# Reshaping a minibinder against the acetolactate synthase small subunit

The binder covered the edge of a β-strand, a flanking helix and a patch of aromatic side chains on the acetolactate synthase small subunit from Clostridiaceae.

Target sequence: MSRTLLAFVNNEPEVLMRVTGLLRRKGLDIKHISMGESKTPAVAYLVTTLTGENQDINQAIHQMNKLIDVYRVDEIAYGFNAEQFWALADENLTAMGPM

Starting minibinder, 91 residues: SPPAAAGGQQVVSIRSDGNLSDRVYAMVFEIARTPVTTPEQADRLLRRLARAIVKELPDVVERSRVELELYFRDENGKPVVRKFPVTPDIQ

Backbone model:
């Protein structure tokens, strides 16, 4: 089973390690990672496609949302290509509202 | 006149049929933050990442397709994509 997550994260090196470590501890396979910076340099986008048991993916989403470095996790109903990721990075702060 | 910056500067993407290593994921982050304006710069970074993958995860490379992409803006601000397939023969 394959599910795709869009995460908004602190733009720090440790966040990718924390996320991938969490996913591996759940027995999930990372089929795809895309990463880029938003207009706000402190925020990055991470798109990941995972395979594994549905309950493990659900738990991973909950645990990702509890990480202080992870601002929000959305699930995307279908595939996400890098051009769409780039466009979303351009509009991230507007979609989230004022700081 | 040059166009205004549209926002996010580059996106690095990796696809594989299984988990990679902590070192490979750290290189993905490094590449996402390393400014690139030419295809030659992009290919150099992607080749370095591909070499690391072949060295550390030869079984993954042999069993599946590993594909790398880097989306960036060139010197004129035009969006460019470089795609780099990972093969066992990579130098």
């Amino acid at each position: 089973m394959s599910r795709t997550l869009l995460a908004f994260v602190n733009n720090e090196p440790e966040v990718l390690m924390r996320v991938t470590g969490l996913l591996r501890r759940k027995g999930l396979d990372i089929k795809h990672i895309s990463m880029g910076e938003s207009k706000t340099p402190a925020v990055a986008y991470l798109v990941t496609t995972l395979t594994g048991e549905n309950q493990d993916i659900n738990q991973a989403i909950h645990q990702m949302n509890k990480l202080i470095d992870v601002y929000r996790v959305d699930e995307i109903a279908y595939g996400f290509n890098a051009e769409q990721f780039w466009a979303l990075a351009d509009e991230n702060l507007t979609a989230m509202g004022p700081m | 006149s040059p166009p205004a910056a549209a926002g996010g500067q580059q996106v690095v993407s990796i696809r594989s049929d299984g988990n990679l290593s902590d070192r490979v994921y750290a290189m993905v982050f490094e590449i996402a933050r390393t400014p690139v304006t030419t295809p030659e710069q992009a290919d150099r970074l992607l080749r370095r990442l591909a070499r690391a993958i072949v060295k550390e995860l030869p079984d993954v490379v042999e069993r599946s397709r590993v594909e790398l992409e880097l989306y960036f803006r060139d010197e004129n601000g035009k969006p460019v994509v470089r795609k780099f397939p990972v093969t066992p023969d990579i130098q």

The structures and binding effects described here were all computed, and only experiments could confirm them. Each step was compared with the baseline, the best design up to that point. Residues belong to the binder unless marked as the target's.

## The paired strands and adjoining helix

The first step was Ala6Lys + Ile14Tyr + Arg15Ser. Ala6 lay at the fringe, Ile14 formed a backbone hydrogen bond with target Ile33, and Arg15 rested on target His32. The combination was predicted to diminish binding sharply. Tyr14 kept the backbone bond and leaned on target Ile33, but Ser15 only grazed the target and Lys6 found no lasting partner. Lost packing at 15 or crowding at 14 may have been responsible.

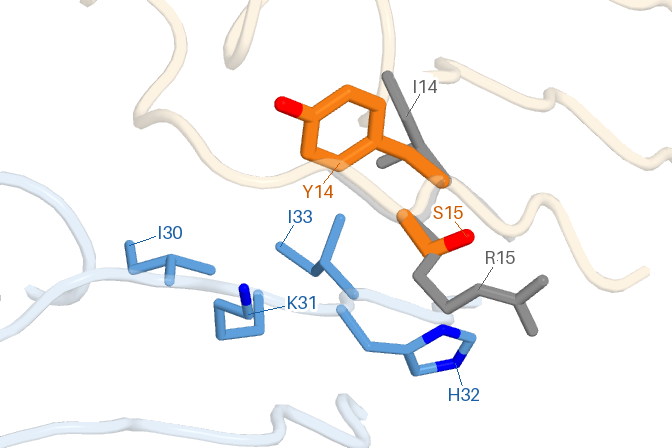
Ile14Tyr and Arg15Ser near target Lys31, His32 and Ile33, with old side chains gray, new ones orange and target residues blue. These views use one predicted model apiece and draw its polar contacts as dashes; the text goes by what most predictions agree on, which may be fewer bonds.

In Val11Phe + Val12Ile, the first valine had touched target Phe85 and Trp86, and the second had paired with the backbone of target Met35. A predicted boost in binding made this the baseline. Phe11 met target Ser34 and Phe85, Ile12 preserved the pairing, and Arg73 gained a salt bridge to target Asp90. The larger hydrophobic side chains probably filled the interface better.

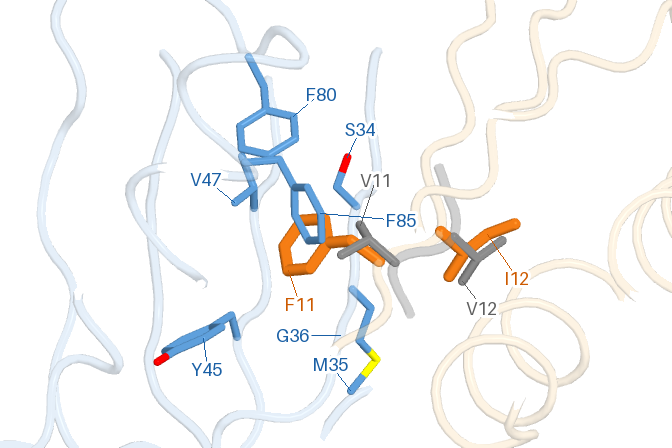
Val11Phe and Val12Ile beside target Ser34, Met35 and Phe85.

Ile14Thr + Phe29Met altered the isoleucine lying against target Ile33 and a helix residue covering target Asn11, Glu12, Pro13 and Met35. Binding was predicted to diminish. Met29 retained those neighbors and added target Leu16, while Thr14 traded packing for another hydrogen bond to the target Ile33 backbone. That bond may have been poor compensation for lost hydrophobic contact.

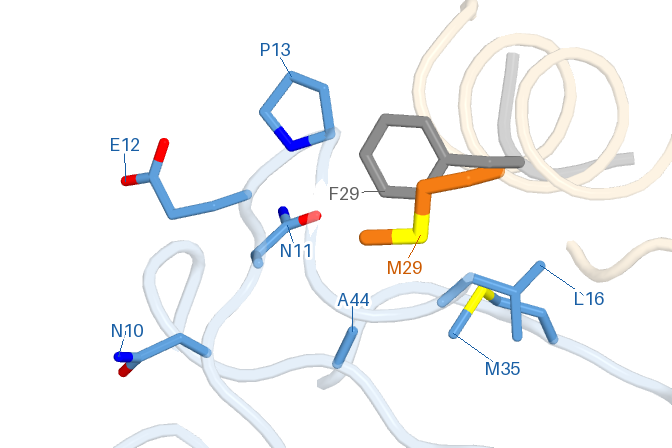
Phe29Met among target Asn11, Pro13, Leu16 and Met35.

Next came Gln9Glu + Ile12Glu. Gln9 had contacted target Lys39 and Ala89, and Ile12 had bonded to the target Met35 backbone. This pair was predicted to diminish binding severely, and the complex could not be modelled reliably. One possible cause was the cost of burying a charge where the strands met.

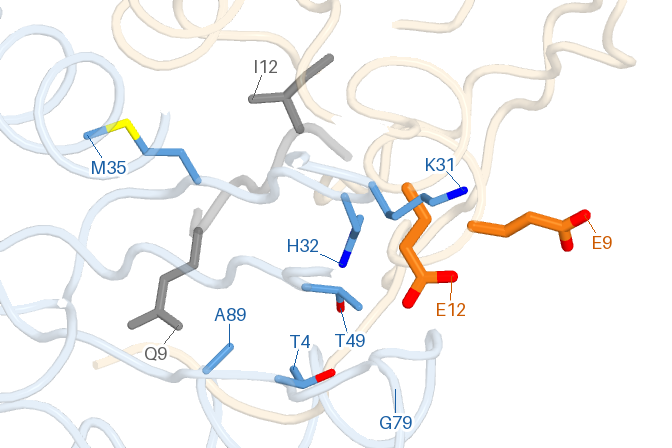
Gln9Glu and Ile12Glu, laid onto the earlier design's pose, with target Met35 and Ala89.

Phe11Leu + Asp22Pro + Phe29Gln followed. Phe11 had touched target Ser34 and Phe85, Asp22 had met target Met17 and formed a salt bridge with target Arg24, and Phe29 had covered target Pro13 and its neighbors. Together they were predicted to boost binding, and all were carried forward. Leu11 spread across target Ser34, Met35, Tyr45, Ala82 and Trp86, and Gln29 hydrogen-bonded to the backbone of target Glu12 and Leu16. These gains, perhaps with proline stiffening the start of the helix, apparently outweighed the lost salt bridges at positions 22 and 73.

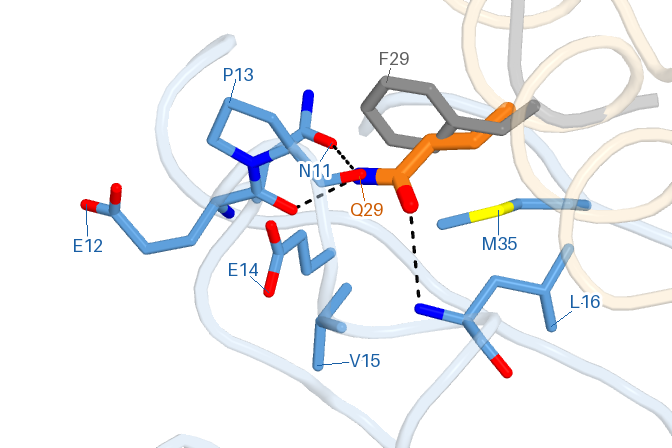
Phe29Gln next to target Glu12, Pro13, Leu16 and Met35.

## The sheet facing the target's aromatic patch

Ala26Tyr + Phe72Asp replaced an alanine resting on target Met17 and a phenylalanine that only brushed target Trp86. Predicted binding diminished greatly. The binder shifted, and although Asp72 made a backbone hydrogen bond to target Trp86, Ile12 lost its strand pairing and Tyr26 had no stable partner. The tyrosine may have been too bulky, or the aspartate may have unsettled the binder's fold.

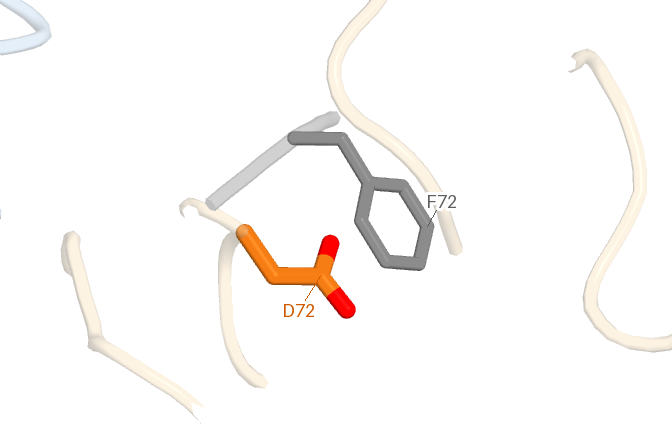
Phe72Asp, with the old binder laid onto the new pose and no target residue near enough to draw.

Phe72Ile + Val80Glu involved two residues that scarcely reached target Trp86. They were predicted to leave binding essentially unchanged, so the baseline stood. Ile72 remained marginal and Glu80 made no persistent contact, consistent with both lying outside the main interface.

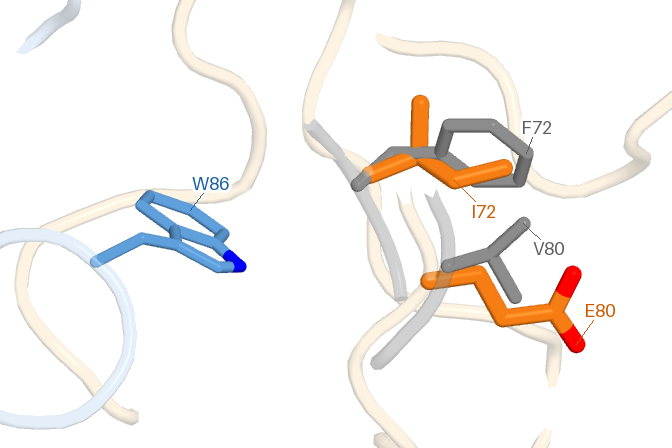
Phe72Ile and Val80Glu near target Trp86.

Before Leu11Ala + Tyr71Phe, the leucine had spanned the target's strand and aromatic patch, and the tyrosine had touched target Glu83 and Trp86. Predicted binding held about level, and neither replacement was kept. Ala11 contacted target Phe85, and Phe71 contacted target Ala82. A small nonpolar residue at 11 thus seemed tolerable, perhaps helped by new packing between Tyr25 and target Ile33.

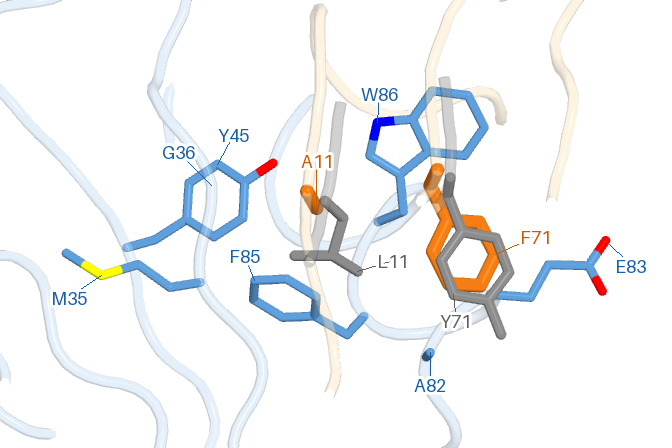
Leu11Ala and Tyr71Phe with target Ala82, Phe85 and Trp86.

Leu11Glu + Asn19Asp + Phe72Leu changed the same leucine, the peripheral Phe72, and an asparagine that touched target Arg24 and bonded to the backbone of target Leu28 and Ile30. The set was predicted to diminish binding drastically, with no dependable placement of the binder. A carboxylate against the aromatic patch was a plausible cause, though Asp19 could also have been repelled by target Asp29.

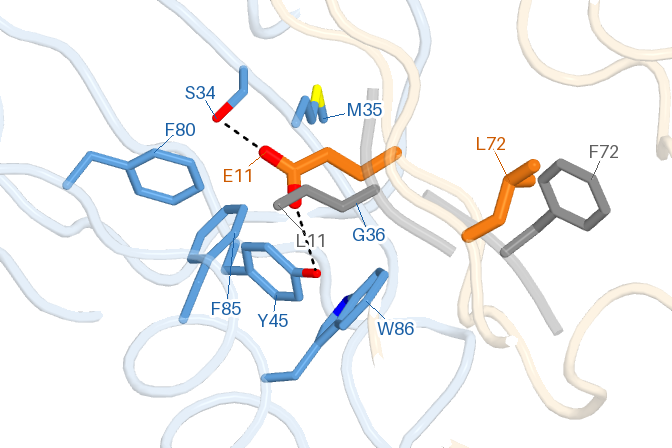
Leu11Glu and Phe72Leu with target Tyr45, Phe85 and Trp86.

## The binder's helix

Tyr25 lay against target Leu16, Thr20 and Ile30, and Ala32 against target Met35, when Tyr25Phe + Ala32Gly was tried. The prediction was for greatly diminished binding. Phe25 still packed well, but Gly32 lost its contact, and the neighboring loop gave up interactions, including the salt bridge from Asp17 to target Lys31. Glycine may have loosened the helix, or the tyrosine hydroxyl may have helped position the loop.

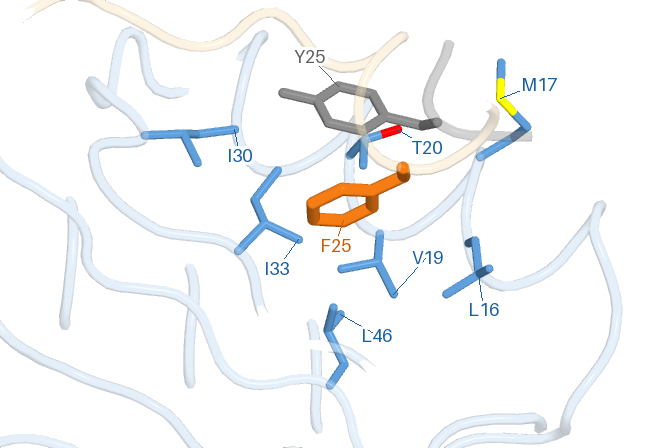
Tyr25Phe among target Leu16, Thr20, Ile33 and Leu46.

Arg15Lys + Gln29Trp exchanged the arginine on target His32 and the glutamine bonded to the target Glu12 and Leu16 backbone. Little change in binding was predicted, and the baseline stayed. Lys15 kept the histidine contact, while Trp29 bonded to target Asn11 and extended over target Gly36 and Glu37. Broader coverage possibly offset the glutamine's lost bonds.

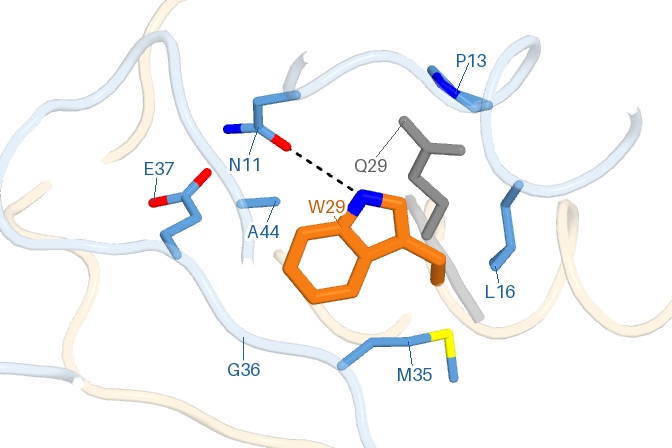
Gln29Trp beside target Asn11, Met35, Gly36 and Glu37.

## The first strand and its flanking loops

Leu11Lys + Arg15Glu again changed the residues facing the aromatic patch and target His32. This step was predicted to diminish binding. Lys11 lay along target Phe85 and Trp86, and Glu15 hydrogen-bonded to target His32, which lost its bond to Ser13. The lysine gained no salt bridge, so shielding its charge from water was probably costly.

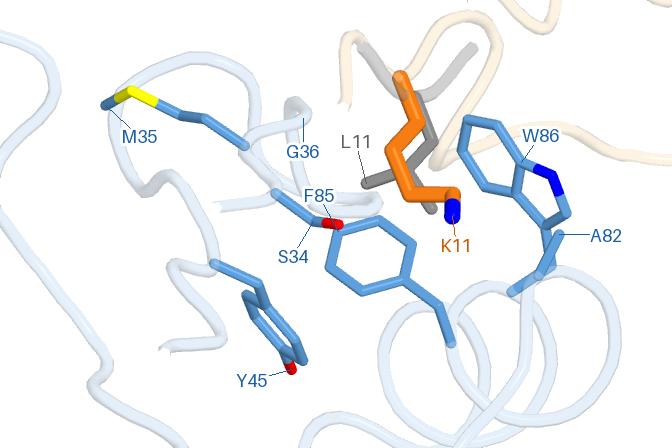
Leu11Lys near target Ala82, Phe85 and Trp86.

In Gly8Ala + Leu11Gln + Val80Ala, the well-packed leucine was replaced along with residues that merely skimmed target Glu37 and Trp86. Diminished binding was predicted. Ala8 reached target Tyr45 and Trp86, Gln11 bonded to target Tyr45 and the target Ala82 backbone, and Ala80 had no steady partner. Even with hydrogen bonds, a polar amide seemed a poor substitute for leucine.

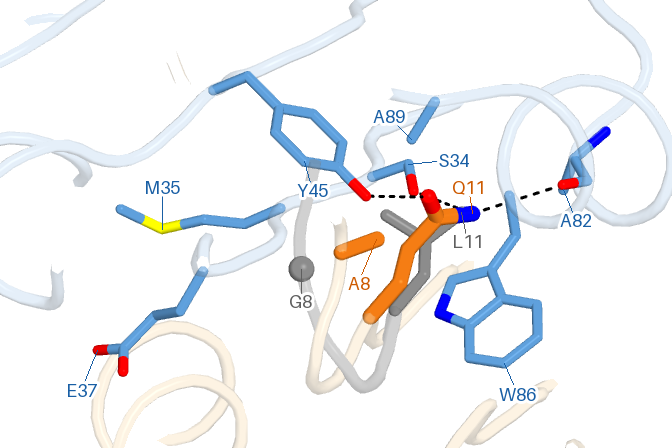
Leu11Gln and Gly8Ala with target Tyr45, Ala82 and Trp86.

Ser13Tyr + Tyr25Phe removed a serine hydrogen-bonded to target His32 and Ser34 and altered the ring lying on target Leu16 and Thr20. Predicted binding diminished steeply, and no trustworthy pose emerged. Tyrosine may not have fitted the serine's space, although Tyr25Phe had also been part of an earlier large loss.

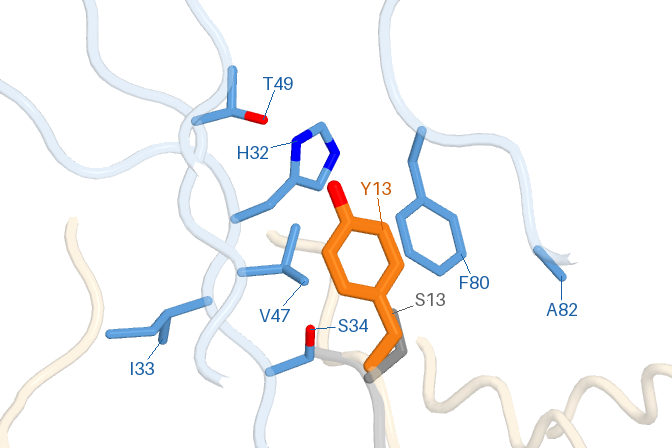
Ser13Tyr facing target His32, Ser34 and Phe80.

Leu11Phe + Ser16Leu paired a change at the aromatic patch with one at a serine held by a backbone bond to target Lys31. These replacements were predicted to boost binding and entered the baseline. Phe11 nestled against target Phe80, Phe85 and Trp86. Leu16 kept the backbone bond and packed on target Ile30, while Gly18 paired with that isoleucine's backbone. Aromatic packing and longer strand pairing could both have contributed.

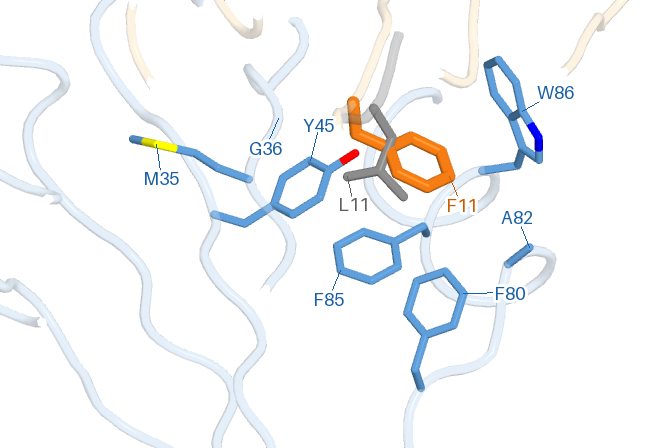
Leu11Phe among target Phe80, Phe85 and Trp86.

Phe11Leu + Ile14Met + Pro22Ser then changed that aromatic ring, the isoleucine paired with target Ile33, and the proline on target Met17. The trio was predicted to diminish binding substantially. Leu11 no longer reached target Trp86, Met14 and Ser22 kept their predecessors' partners, and binder Leu16 lost its packing on target Ile30. Since Leu11 had served well earlier, greater flexibility at 14 or 22 may have mattered.

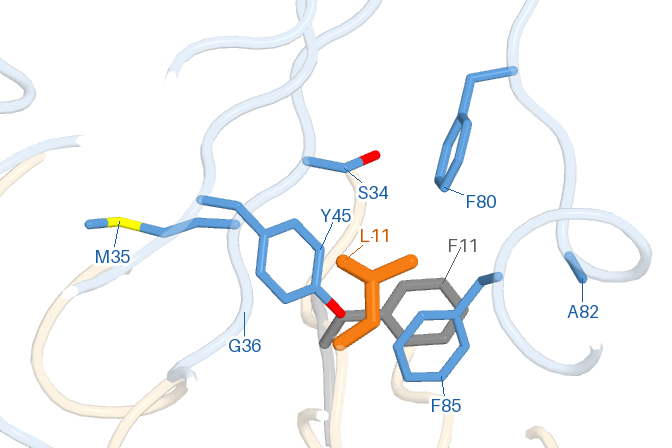
Phe11Leu beside target Ser34, Met35, Phe80 and Phe85.

Phe11His + Asp17Trp replaced the ring in the aromatic patch and an aspartate that formed a salt bridge with target Lys31, despite lying near target Asp29. Binding was predicted to diminish markedly. His11 bonded to target Tyr45 but lost target Phe80 and Trp86, and Trp17 only rested on target Lys31. The more polar ring and the missing salt bridge were both likely costs.

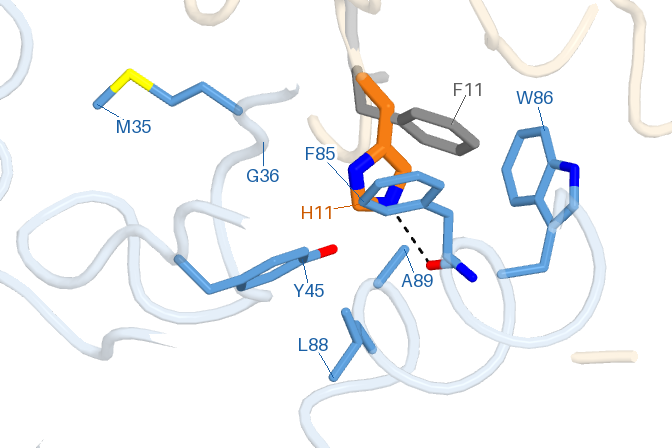
Phe11His near target Tyr45, Phe85 and Trp86.

## What the target wants from a binder

The best design carried Val11Phe + Val12Ile + Ser16Leu + Asp22Pro + Phe29Gln. It had a confidently modelled interface and was predicted to bind far better than the starting design.

Its sequence: SPPAAAGGQQFISIRLDGNLSPRVYAMVQEIARTPVTTPEQADRLLRRLARAIVKELPDVVERSRVELELYFRDENGKPVVRKFPVTPDIQ

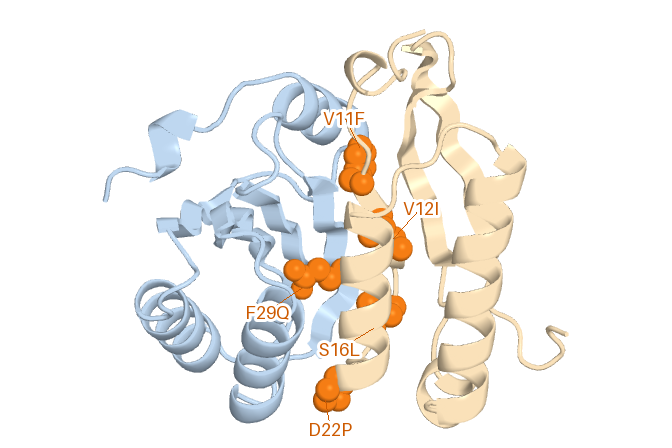
The whole final complex, with the target pale blue, the binder pale orange and side chains differing from the start as orange spheres.

Because replacements came in groups, individual preferences remained inferences. The predictions favored backbone pairing from positions 12, 14, 16 and 18 to the target strand between Ile30 and Met35, with isoleucine at 12 and 14, a small polar serine at 13 and leucine at 16. They favored a nonpolar residue at 11, with phenylalanine against target Phe80, Phe85 and Trp86 in the best design, and Tyr71, Arg73 and Pro79 also covering that tryptophan.

In the loop and helix, the favored arrangement had Asp17 opposite target Lys31, Pro22 on target Met17, Tyr25 on target Leu16 and Thr20, and Ala32 on target Met35. Position 29 accepted either a hydrogen-bonding glutamine or a broad tryptophan.

The predictions argued against polar or charged side chains at 11, charge at 12, bulk at 13 or 26, glycine at 32, and replacing Ile14 or Tyr25. New hydrogen bonds alone did not ensure better predicted binding, particularly when they displaced hydrophobic packing.